# A minibinder against a Panagrolaimus SleB domain protein

The target is a cell wall hydrolase SleB domain-containing protein from Panagrolaimus: MPIYDVDDHDLDILRKTVFMEARGESADGQAAVVYVIVTRARLNKSYWGGSKIADVCLKPGQFECWNSSTNIDTQSQEYKNVENIVNDVIFYNEAFKEHDDGSDHYNNPDKEGYREWTNNCDKTKKIGGYQFYKTKPGF

The starting design is a 65-residue minibinder: MDIREKYLEVLEKIKNDEKFESIYLGLSDNDIDKLSEAEIKHILLEYAYSGDFSEVLYEVGFLKR

Predicted structure:
Amino acid sequence: MPIYDVDDHDLDILRKTVFMEARGESADGQAAVVYVIVTRARLNKSYWGGSKIADVCLKPGQFECWNSSTNIDTQSQEYKNVENIVNDVIFYNEAFKEHDDGSDHYNNPDKEGYREWTNNCDKTKKIGGYQFYKTKPGF
Amino acid sequence: MDIREKYLEVLEKIKNDEKFESIYLGLSDNDIDKLSEAEIKHILLEYAYSGDFSEVLYEVGFLKR
């Protein structure tokens, strides 16, 4: 039985989002991004797109990968690797469960620096180039 | 200084500006009457992932130099 309530559209959008956001990251990094998206859906904030995973991913301006036309090679090995990670998290929730830590944000501080919004968050973990964050209560 | 007025001023400044199209769509999609001041402040900061949008936040007085 799936751990999360997702349909085929949710899975398609989630896989593509993680691919575009984290295709060069490790399996742990990709899984951590899946958990950020799922955490946002669970928190069900309208400004993050609500409770449906596809709507979270597609909320304008939240995931930059969707800001332009995309042509994703779903037959590539990189995509298949991401697909397997997403499936593991969504359907089994065992191998990467340590990354289900309430993180709701991430960035690459080496490329972007720390921004003003990071002061509203607690740092949770760093995986490769990605720093992960959990929004503080009251922010 | 009303945070909701600042939000609307931000929207007006970035409206019809191609470099902020996705930010405008995201911000205009929110119903700020249903959000707390803390949530509105956080949302504006979340979109400041580029220096161009941060500059808009300085211009309206949301961020201080």

The site combines target loops bearing K45 to W48, K59 to Q62, G138 and F139 with strand residue H105 and helical residues N67, E116, W117 and N120. The binder meets it mainly with helix 2, helix 3 and the loop between them. Both chains have a Y47, so I always say whose it is.

All structures and binding effects here are computed predictions, not measurements. Each step makes one or more swaps in the parent, the best design so far, and is compared with it.

## The connecting loop, helix 3 and position 20

Following N30I, the binder is predicted to bind about as strongly as before. Binder N30 lies in the connecting loop, resting on target Y47 and hydrogen bonding to target K59. Isoleucine keeps the ring contact but cannot make the bond, which suggests that bond is dispensable. The parent stays.

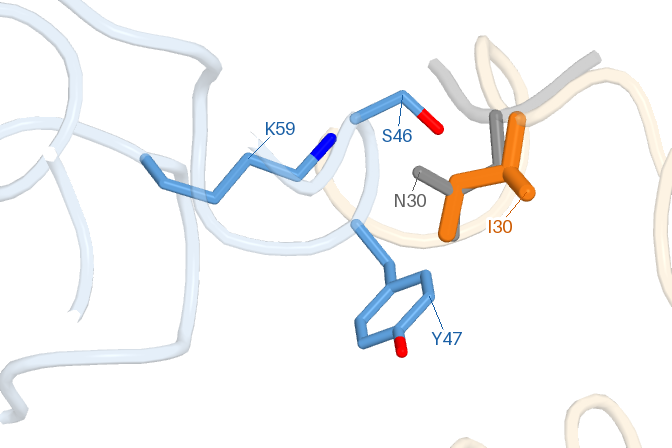
N30I beside target S46, Y47 and K59, with the old side chain gray, the new one orange and target residues blue. Here and below, any dashes link polar atoms that lie close in one sampled model; the description keeps to bonds found in a majority of the models.

For N30Q+E46L, the computed outcome is strongly negative for binding. The model cannot place this variant reliably, so only the old contacts guide us. Binder E46, on helix 3, hydrogen bonds to target W48, Q62 and H105, which a leucine side chain cannot do. Since position 30 tolerated isoleucine, I suspect E46L, though the swaps are not separated.

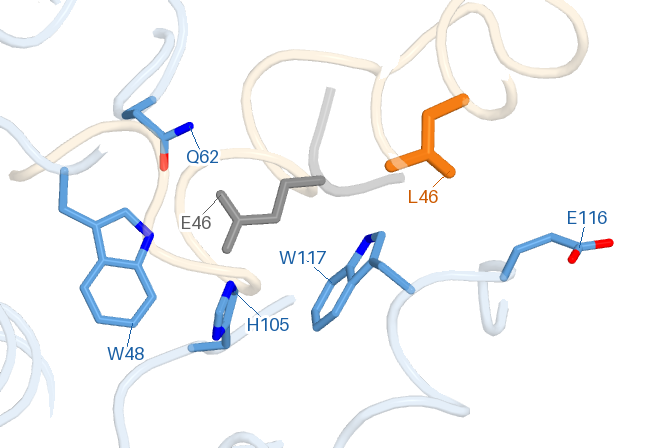
E46L overlaid on the parent's pose, near target W48, Q62, H105, E116 and W117.

For the D29Y+E46V variant, the predicted strength of binding shrinks. Again the placement is uncertain. Tyrosine removes the charge behind binder D29's salt bridge from the loop to target K59, and valine offers nothing polar to E46's partners. Either could contribute.

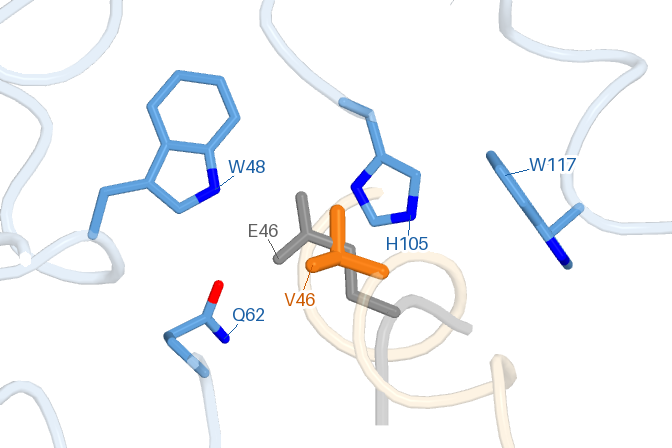
E46V with target W48, Q62, H105 and W117.

All told, the E46K variant is predicted to bind much more weakly. No dependable docking emerges, and here a single swap is responsible. Glutamate accepts hydrogen bonds, whereas positively charged lysine donates them, so it is probably a poor match for donors such as the indole NH of target W48.

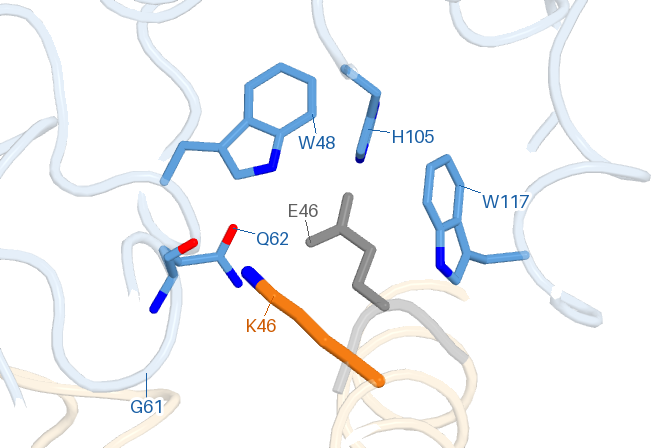
E46K overlaid on the parent's pose, among target W48, G61, Q62, H105 and W117.

Following F20Y, predicted binding is essentially unchanged. Neither ring at this binder loop position makes a lasting contact with the target, so the added hydroxyl has no evident partner there. The swap is not kept.

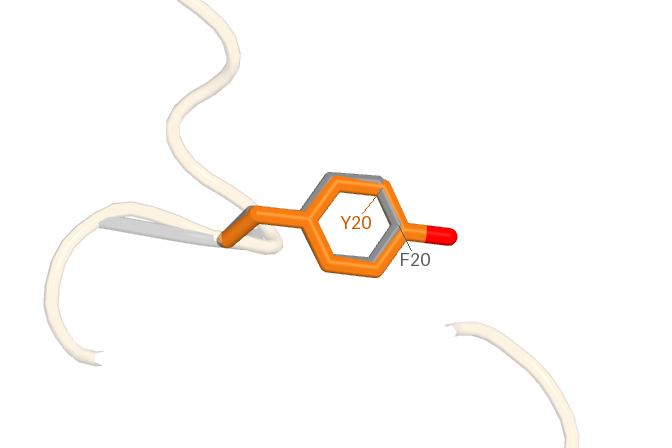
F20Y, with no target residue close enough to draw.

With L25F+E46W, the computed effect on binding is sharply negative, and the complex is poorly defined. Binder L25, on helix 2, leans against target P60. Phenylalanine keeps that position hydrophobic but enlarges it, while tryptophan replaces E46's carboxylate with a bulky ring. Crowding and lost hydrogen bonds are both plausible causes.

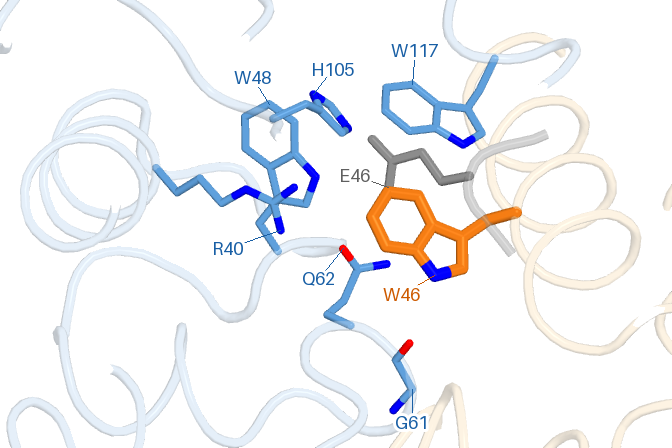
E46W overlaid on the parent's pose, near target R40, W48, Q62, H105 and W117.

## Helix 2 and the ends of helix 3

For the S22I+A38G variant, the predicted strength of binding grows. On helix 2, binder S22 hydrogen bonded to target N67. Isoleucine gives up that bond, stays against N67 and also reaches target P60, whose nonpolar ring suits a hydrocarbon partner. Binder position 38, on helix 3, only grazes target G138 and F139 as either alanine or glycine, and binder Y49 loses its contact with target E64. The added packing is the likelier explanation, but neither swap is tested alone. This becomes the parent.

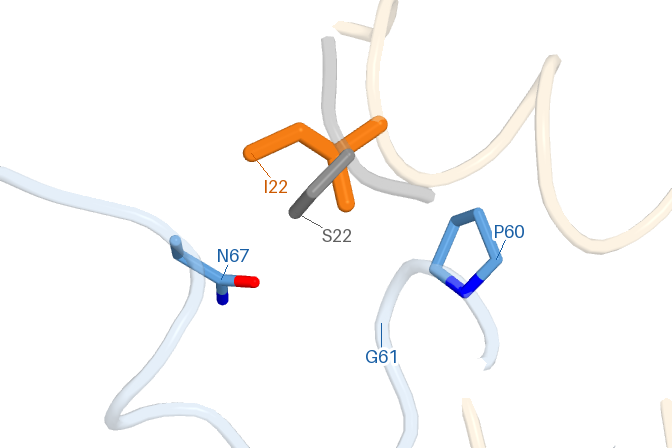
S22I beside target P60, G61 and N67.

All told, I22D+E46Y is expected to bind far more weakly, and the model finds no convincing arrangement. Aspartate puts a charge where binder I22 covered target P60, and tyrosine is unlikely to reproduce the hydrogen bonding geometry of binder E46. The blame cannot be divided.

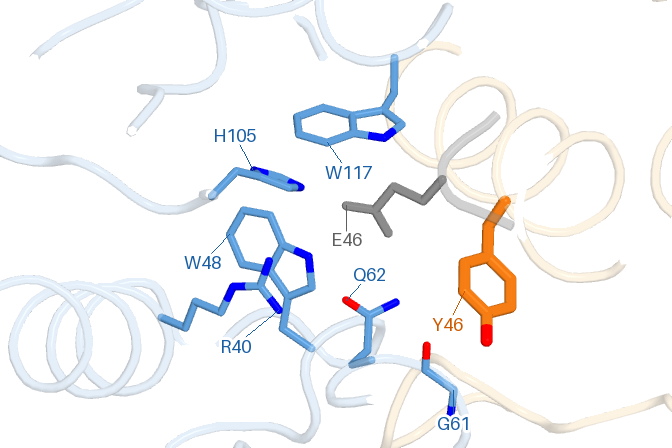
E46Y overlaid on the parent's pose, near target R40, W48, Q62, H105 and W117.

Following E46D+Y49M, the binder is predicted to bind much more weakly, with its position unresolved. Aspartate keeps the charge of binder E46 but is one methylene shorter, perhaps too short to span the same partners. Binder Y49, just past helix 3, only brushes target G61, N67 and R115 in the parent, so it has little to lose, although methionine could be doing harm of its own.

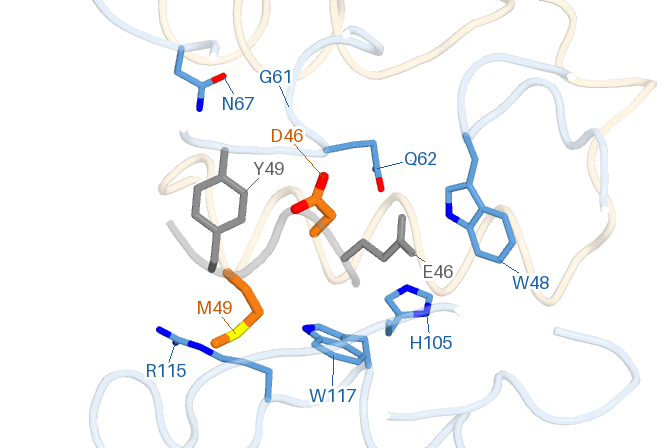
E46D+Y49M overlaid on the parent's pose, with target W48, G61, Q62, N67, H105, R115 and W117.

For Y49T alone, the computed outcome is positive for binding. In place of tyrosine's glancing contacts, binder T49 makes a backbone hydrogen bond to target R115, and binder H42 on helix 3 gains a hydrogen bond to target H105. Since the bond to R115 uses the backbone, I infer that the smaller side chain lets this segment settle better. T49 is carried forward.

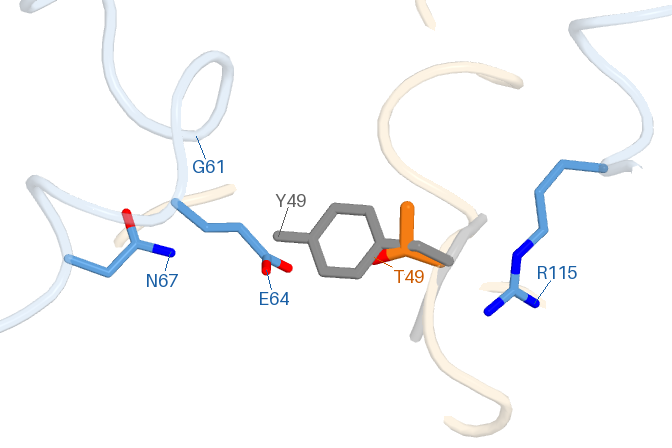
Y49T with target G61, E64, N67 and R115.

## Along helix 3 and away from the site

For the E39L+L45V variant, the predicted strength of binding shrinks steeply, and no trustworthy complex forms in the model. Both positions are on helix 3. Binder E39 makes a salt bridge with target K45, hydrogen bonds to target Y47 and lies against that ring and target F139. Leucine could retain only the nonpolar part of this. Binder L45 contacts target E116 and W117, which the shorter valine may struggle to reach. Either loss could matter.

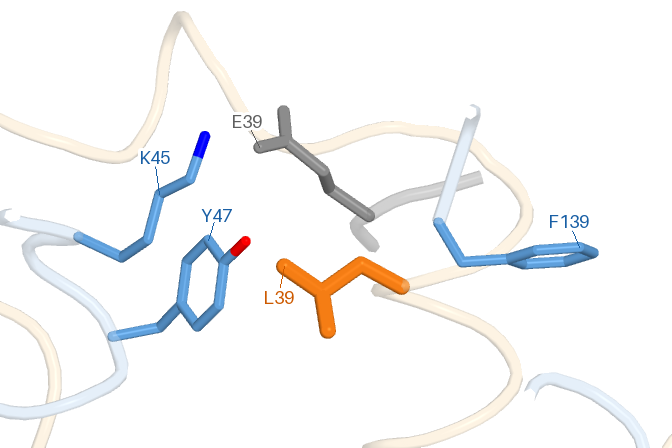
E39L overlaid on the parent's pose, beside target K45, Y47 and F139.

All told, the I43V+F62I variant is predicted to bind more strongly. Binder V43, on helix 3, rests on target Y47 as isoleucine did, while position 62, in the binder's tail, has no persistent target contact before or after.

The contacts change elsewhere. Binder D31 gains a backbone hydrogen bond to target S46, binder S36 bonds to the backbone of target G138, and binder L63 meets target E116. Meanwhile binder D29 loses its salt bridge to target K59, and binder T49 its bond to target R115. The smaller side chains may allow a subtle reseating, but neither can be credited alone. Both enter the parent.

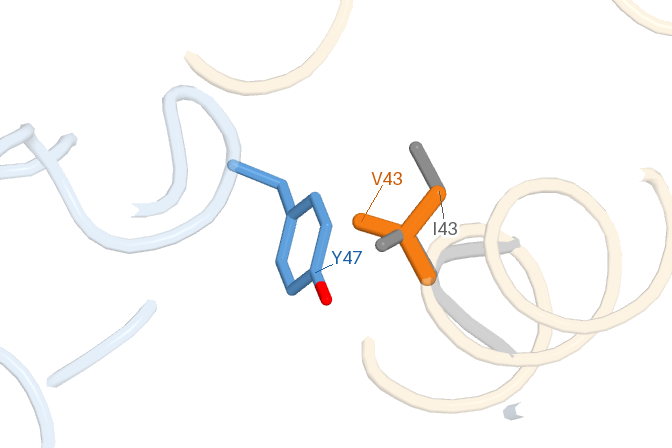
I43V against target Y47.

Following E9K, the binder is expected to bind about as strongly as before. Binder position 9, on helix 1, has no regular target partner with either charge, which probably explains the indifference. Binder Y47 picks up some packing against target Q62, with no clear benefit. The parent is unchanged.

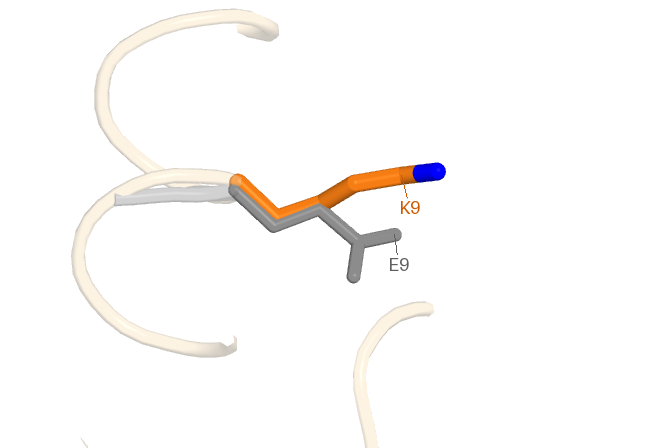
E9K, with no target residue near enough to show.

With I3V+D52S, the computed effect on binding is negative. These binder positions, on helices 1 and 4, make no sustained target contact in either design, so the contacts do not explain the result. An effect on the binder's own fold is possible.

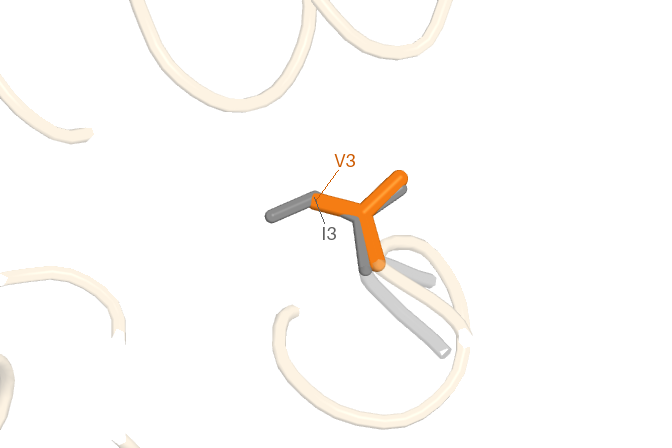
I3V, with no target residue within drawing range.

## Helix 2 beside target K59 and P60

For the G26A variant, the predicted strength of binding falls sharply. Binder G26, on helix 2, makes a backbone hydrogen bond to target K59. Alanine keeps it and adds contact with target P60, and binder D29 even recovers its salt bridge to K59. Those contacts do not account for the loss. My guess is that the helix approaches so closely here that even a methyl group strains the fit.

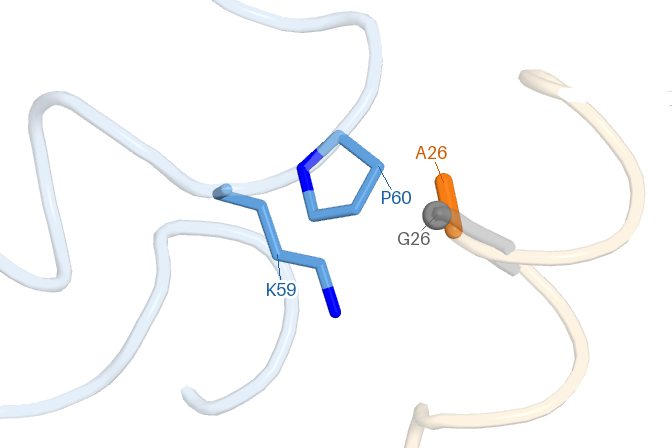
G26A beside target K59 and P60.

All told, G26V+E39Q is predicted to bind far more weakly, and its docking is uncertain. Valine brings still more bulk to binder position 26, consistent with the crowding idea. Glutamine at binder position 39 can hydrogen bond but cannot form the salt bridge to target K45. Given G26A, the valine might suffice, so the cost of E39Q is unknown.

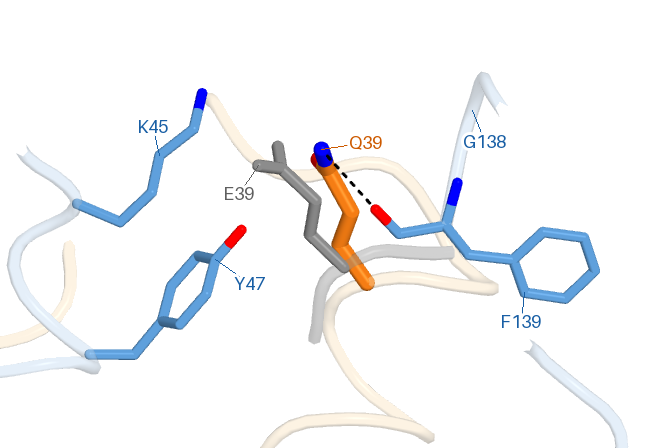
E39Q with target K45, Y47, G138 and F139.

## What the target wants from a binder

The best design carries S22I+A38G+I43V+Y49T+F62I. It is predicted to bind far better than the start, with a confidently modelled interface: MDIREKYLEVLEKIKNDEKFEIIYLGLSDNDIDKLSEGEIKHVLLEYATSGDFSEVLYEVGILKR

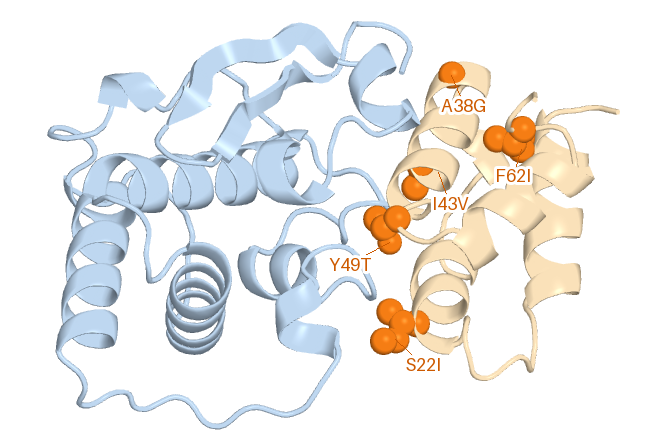
The final complex, with the target pale blue, the binder pale orange and side chains that differ from the start as orange spheres.

The predictions favor glutamate at binder position 46, hydrogen bonding to target W48, Q62 and H105. Every variant replacing it fares worse, even with aspartate, though only lysine is tested alone. Nearby, binder H42 bonds to target H105 and N120, and binder Y47 to target Q62 and the P60 backbone. Neither is varied, so their importance is inferred from contacts.

Around target P60, the predictions favor hydrophobic I22 and L25 on the binder, with glycine at 26. Binder N30, L35, V43 and E39 surround target Y47, with E39 also pairing with target K45, while binder L45 covers target E116 and W117. Much of the evidence for these comes from paired swaps. At binder position 49, threonine is favored over tyrosine.

Binder positions 9, 20 and 30 tolerate the single swaps tried, and the D29 salt bridge appears optional. The predictions argue chiefly against replacing E46, adding bulk at 26, and assuming that an extra contact means tighter binding.